The target is a GDSL esterase/lipase from Pentapetalae, possibly a single domain of it.

Target sequence: MSIDQVRAYVPDVLAQFKNTIKNVYSRGGRSFWIHNTGPVGCLPYIIELHKVTPDKVDKAGCSTPYNEVAKFFNHELKQAVVQLRKKLPLAAITYVDVYSAKYSLISQAHKHGKS

Starting minibinder sequence: DELEEAKKVLKELKKGIKKFRKVYDGGKEAIKKFFLENPKFSEKHDFGAYIFVADEDDEDEDEEIVEELLEHILVNLKFKKLFKS

Every structure and change in binding described here is predicted by computation, not measured.

Our first candidate carries H72S, in the binder's fourth helix, where the histidine rests against the target's F17 and T20. The substitution is expected to enhance affinity. Serine keeps only the T20 contact, while the backbone of binder F47 gains a hydrogen bond to target T37. Perhaps a smaller side chain lets the neighboring parts settle more comfortably. We keep H72S, and this design becomes the baseline, the best so far and the one to beat.

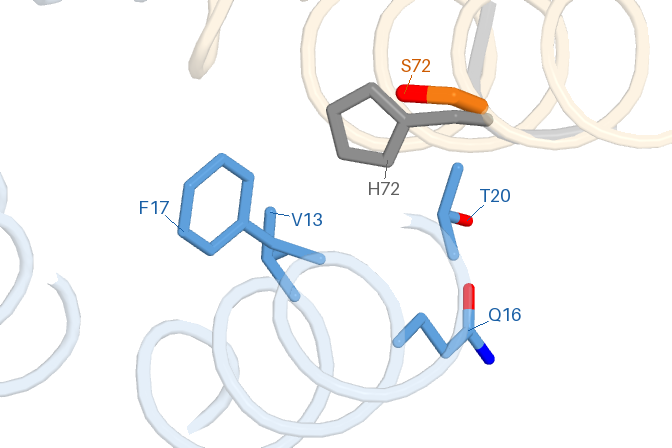
H72S near target V13, Q16, F17 and T20, with the old side chain in gray, the new one in orange and target residues in blue. Here and below, any dashes link polar atoms that lie close in one sampled model; only those that persist from model to model count as bonds in the text.

Next is K28H+F35W, in the second helix. The lysine touches target S100 and A101, and the phenylalanine touches V98 and K102. Predicted affinity is lower. The tryptophan adds a contact with target H35, but the histidine lets go of S100, and binder I31 loses target A101. The larger ring may nudge the helix out of place, though either substitution could be responsible.

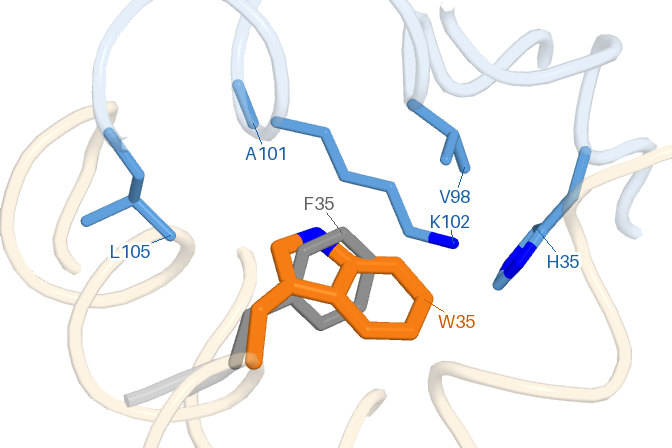
F35W among target H35, V98, A101, K102 and L105.

F41D+H45S changes two binder residues that lie against target H35. The binder's H45 also hydrogen-bonds to that residue, touches target V98 and pairs its backbone with G38. This candidate is expected to reduce affinity sharply. The aspartate finds no lasting partner, and the serine trades all the histidine's contacts for a hydrogen bond to target K102. Stripping both rings from around target H35 probably accounts for the loss.

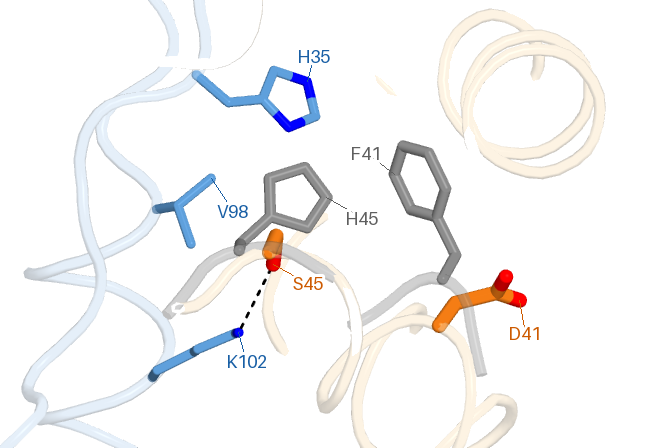
F41D and H45S with target H35, V98 and K102.

Now consider G48F+F52M. The loop glycine bonds through its backbone to target T37, while the strand phenylalanine pairs with the backbone of target W33 and covers both W33 and H35. Here predicted affinity falls. The new F48 reaches target V13 and F73, but binder D46 loses its bond to T37. Methionine preserves the strand pairing yet no longer lies against W33. A disturbed loop and lost aromatic packing are both plausible causes.

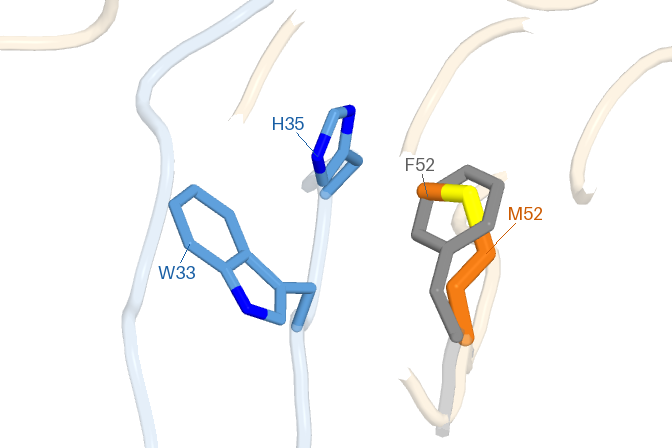
F52M beside target W33 and H35.

G48S+D55Y alters the same glycine, along with a loop aspartate that touches target R30 and S31 and hydrogen-bonds to their backbone. The pair is expected to reduce affinity. Serine loses the bonds to target T37 and only grazes H35, and tyrosine just brushes S31. Both sites give up hydrogen bonds for little in return, which likely explains the result.

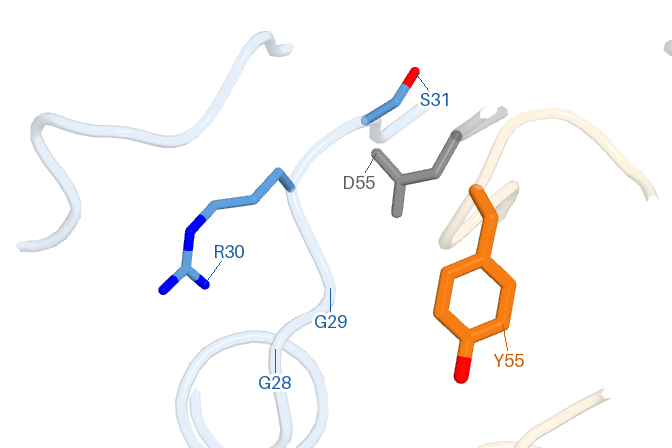
D55Y alongside target G28, G29, R30 and S31.

In H45T+A49L, we revisit the histidine that engages target H35, V98 and G38, and change a loop alanine facing target F17, F73 and L77. Predicted affinity comes out below the baseline. Leucine meets the same partners as alanine, whereas threonine is left with a faint contact to target K102. Binder D46 and F47 also lose their bonds to T37. I suspect the missing histidine, but crowding by leucine remains possible.

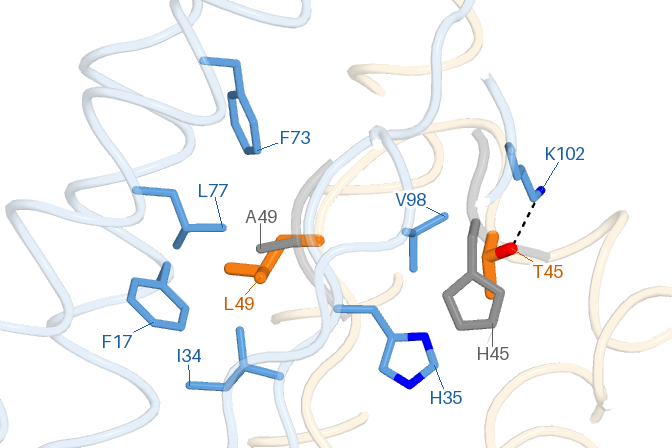
H45T and A49L with target F17, I34, H35, F73, L77, V98 and K102.

I65R+F83Y takes us back to the fourth helix. The isoleucine lies against target V24 and R27, and the phenylalanine sits among V6, V40 and Y66. The result is lower predicted affinity. Tyrosine retains the phenylalanine's contacts, while arginine keeps V24 and loses R27. Repulsion between the two arginines could contribute, as could placing a hydroxyl in a largely nonpolar site.

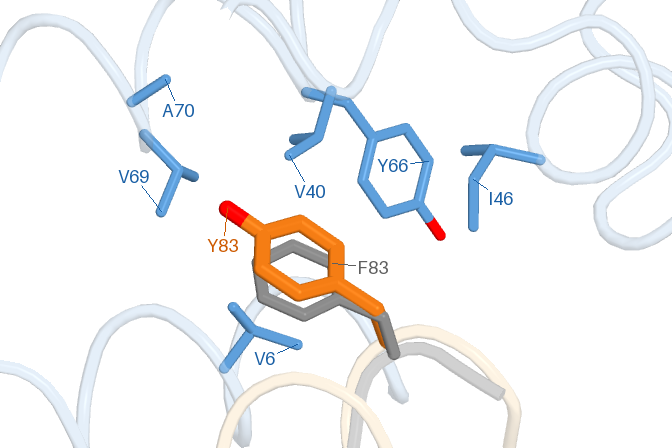
F83Y among target V6, V40, I46, Y66, V69 and A70.

What about A54Q+E64L? The alanine pairs its backbone with target S31, and the glutamate, in the fourth helix, forms a salt bridge with target R27. Predicted affinity is about the same. Glutamine adds hydrogen bonds to target S31 and W33, and leucine still touches R27 without the charge pairing. Gain and loss may cancel, or both may be small. The baseline still carries only H72S.

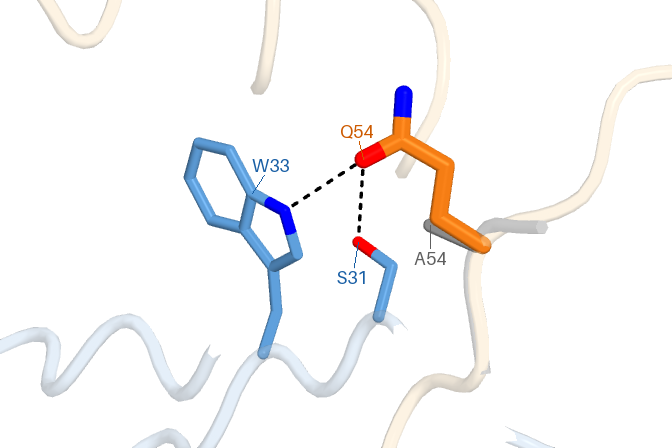
A54Q next to target S31 and W33.

Then comes I17F+S42A. The isoleucine, in the binder's first helix, makes only glancing contact with target H35, and the serine, in the third, bonds through its backbone to target K102. Predicted affinity is higher. The binder's new F17 lies against target W33, and alanine keeps the backbone bond. Extra aromatic packing is the likely explanation, although alanine may also stabilize its helix, and we cannot separate the two effects. Both substitutions join H72S in the baseline.

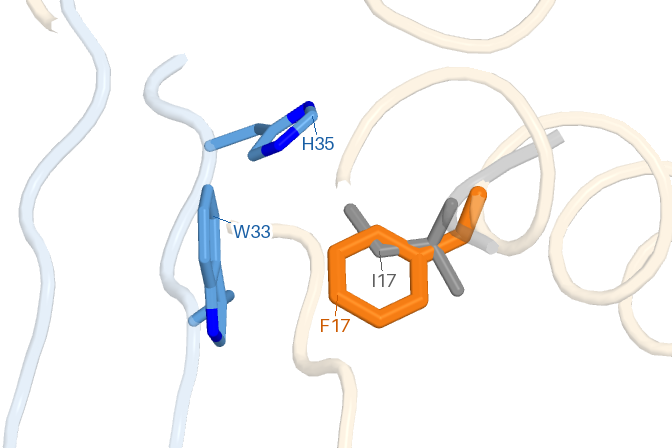
I17F with target W33 and H35.

G48Y+I51Y replaces the glycine bonded to target T37 and a strand isoleucine nestled among target F17, T20, I21 and I34. Against the new baseline, predicted affinity is far lower. Y48 keeps a backbone bond to T37. Y51 makes a backbone pairing with target W33 but loses all the isoleucine's packing, and its binder neighbors A49 and F52 lose contacts too. Tyrosine may be too bulky or polar for this pocket, though position 48 may share the blame.

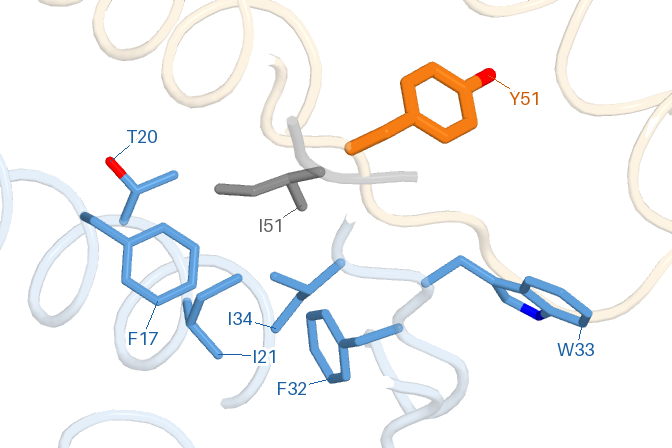
I51Y with target F17, T20, I21, F32, W33 and I34.

Y24A+F79M involves two separate patches. The loop tyrosine touches target W33 and V96, while the fourth-helix phenylalanine spans V6, Y9, V10, V13 and F73. Together the substitutions are expected to reduce affinity. Alanine holds on to W33 alone, and methionine to just Y9 and V13. Thinner coverage of nonpolar surface, at either patch or both, is the probable cost.

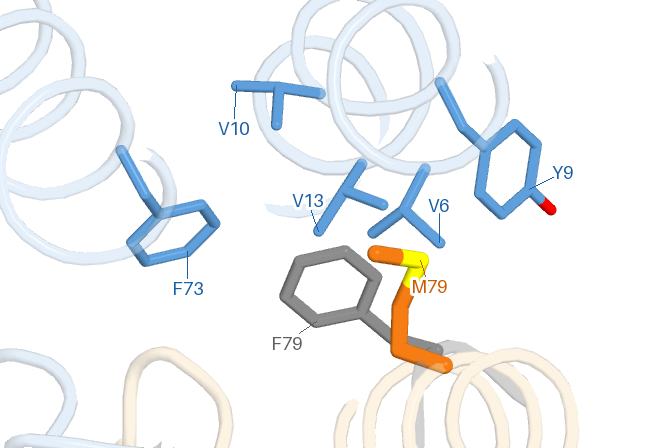
F79M among target V6, Y9, V10, V13 and F73.

D46V is a single substitution in the loop before the strand. The aspartate forms a salt bridge with target K102, touches L43 and bonds through its backbone to T37. Predicted affinity hardly moves. Valine forfeits the salt bridge but lies against target G38, V40 and L43, and takes over the G38 backbone pairing from binder H45. Packing seems to make up for the lost charge. We keep the aspartate.

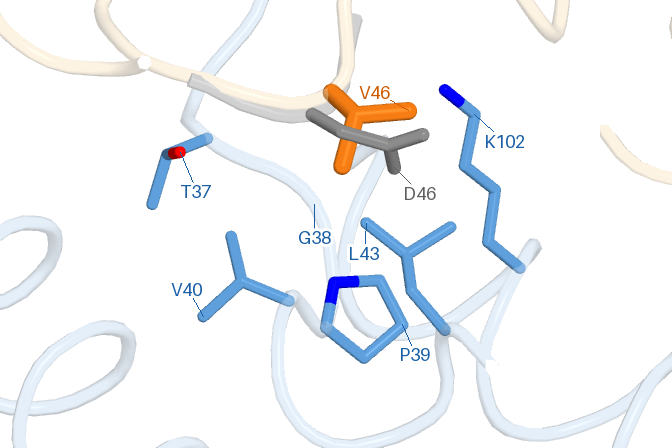
D46V near target T37, G38, P39, V40, L43 and K102.

F17I+I51F returns binder position 17, now touching target W33, to its starting residue, and changes the isoleucine facing target F17, T20, I21 and I34. This is expected to reduce affinity. The restored I17 merely skims target H35. F51 loses target I34 and spreads toward V24 and F32, while binder V53 loses V24. The ring may crowd its neighbor, but giving up the W33 contact could also explain the drop.

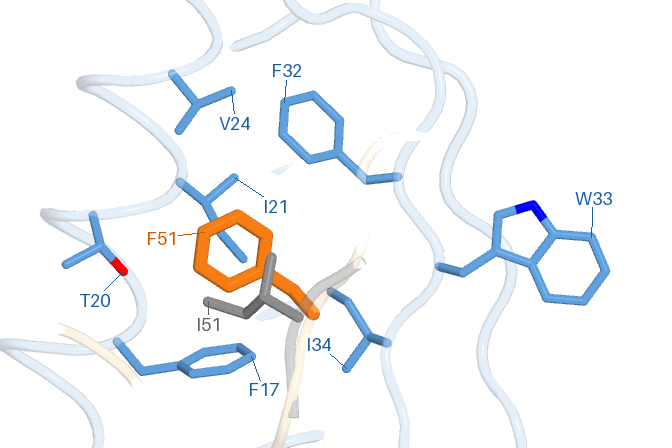
I51F with target F17, T20, I21, V24, F32, W33 and I34.

In F47L+L82I, the loop phenylalanine starts out against target V40, L43 and Y45, with a backbone bond to T37, and the fourth-helix leucine touches M1 and Y9. Affinity is predicted to be lower. I82 keeps its partners and adds target V6, but L47 retains only V40, and binder D46 loses its salt bridge. That suggests the loop benefits from a broad ring at 47, although the pair does not prove it.

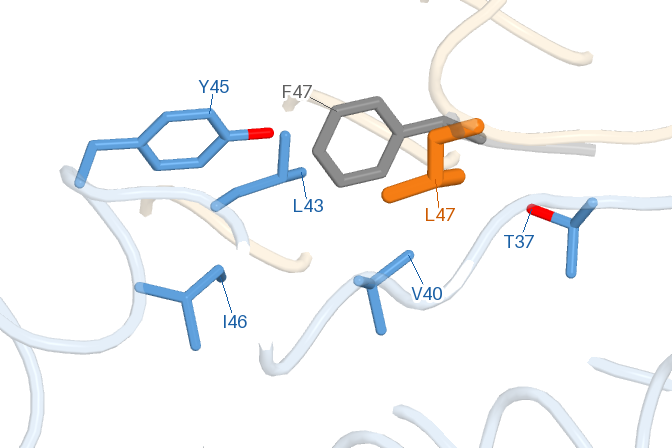
F47L beside target T37, V40, L43, Y45 and I46.

K78D reverses the charge of a fourth-helix lysine that leans on target Y9. Predicted affinity is essentially unchanged. The aspartate has no persistent contact with the target, so the lysine's contact with Y9 probably contributes little. The baseline stays as it is.

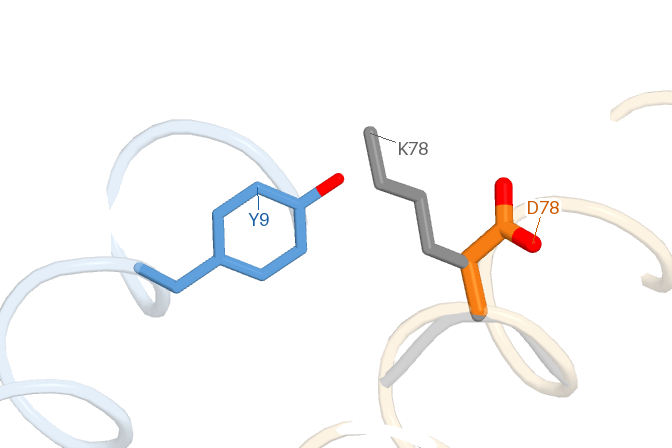
K78D and target Y9.

I51R changes only the strand isoleucine seated among target F17, T20, I21 and I34. It is expected to reduce affinity greatly. Arginine loses all those partners and touches only target V24, and binder F52 comes away from target H35. Here we can assign the effect to one position. The likely reason is that a largely nonpolar pocket cannot accommodate a long, charged side chain.

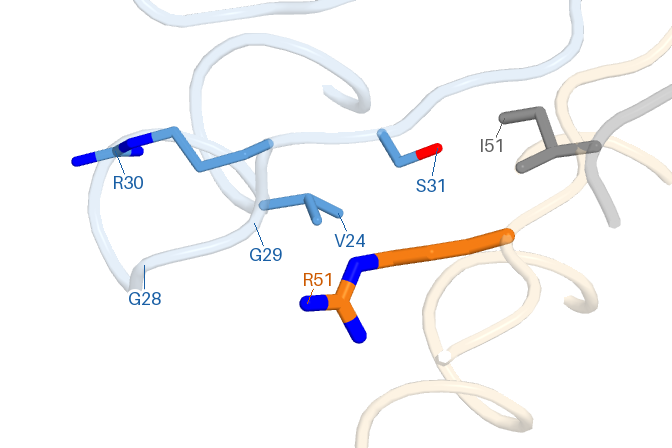
I51R, with the old binder superimposed on the new pose, near target V24, G28, G29, R30 and S31.

V53K+S72E replaces a strand valine touching target V24 and F32, and the serine we introduced beside target T20. Predicted affinity goes down. Lysine keeps V24 but loses F32. Glutamate reaches target F17 as well as T20, as the original histidine did. Poorer nonpolar packing at 53, renewed bulk at 72, or both may be responsible.

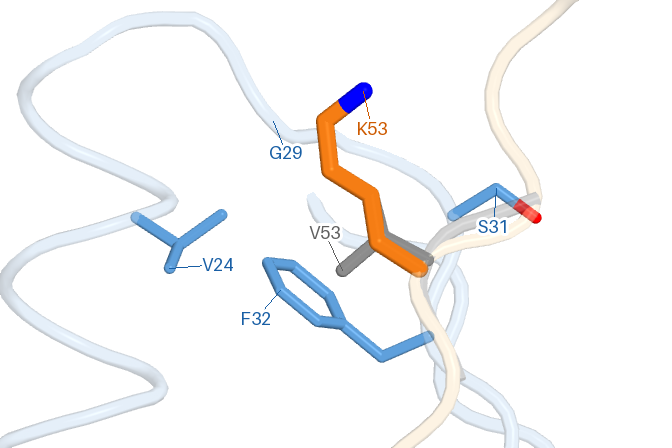
V53K with target V24, G29, S31 and F32.

E64R replaces the glutamate that rests on target R27 and forms a salt bridge with it. Predicted affinity stays roughly level. The new arginine still touches R27, despite the nearby like charge. Together with the earlier leucine at this position, that suggests the salt bridge matters little, perhaps because water screens it. The substitution is not carried forward.

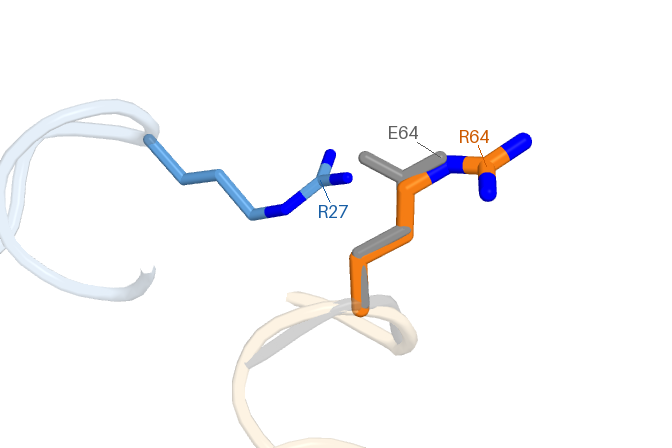
E64R beside target R27.

The best design overall is therefore I17F+S42A+H72S, with higher predicted affinity than the starting minibinder and a confidently modelled interface.

Its sequence is: DELEEAKKVLKELKKGFKKFRKVYDGGKEAIKKFFLENPKFAEKHDFGAYIFVADEDDEDEDEEIVEELLESILVNLKFKKLFKS

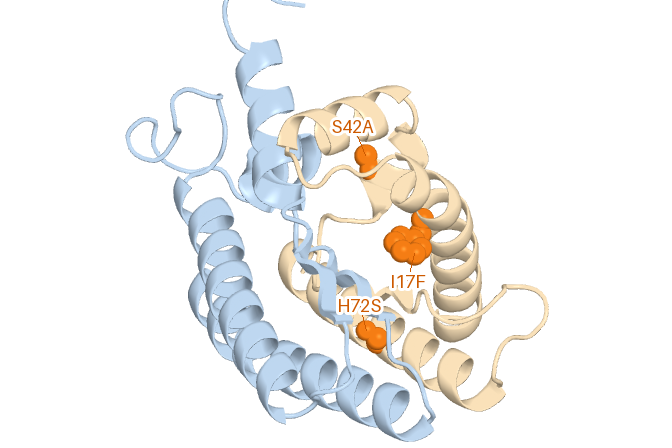
The whole final complex, with the target in pale blue, the binder in pale orange and the side chains changed by I17F+S42A+H72S as orange spheres.

So what does this target want from a binder? The predictions favor a strand, binder positions 50 to 53, that pairs with the target's backbone at W33 and H35 and presents nonpolar side chains. The clearest preference is for isoleucine at 51: arginine alone is very costly, and both candidates with a ring there fare worse. Ahead of the strand, the favored loop has histidine at 45, phenylalanine at 47 and glycine at 48, though the evidence for each comes from paired substitutions.

With the same caution, the predictions favor aromatic binder residues at 17, 24, 41 and 52 around the target's W33 and H35, valine at 53, and an aspartate at 55 that can bond to the target's backbone. Along the fourth helix, they favor isoleucine at 65 and phenylalanines at 79 and 83. A small serine at 72 is the one gain traced to a single substitution.

Charge at binder positions 46, 64 and 78 appears negotiable. What the predictions discourage is putting charge into the nonpolar sites, removing the rings that cover them, or adding bulk where a compact residue already fits.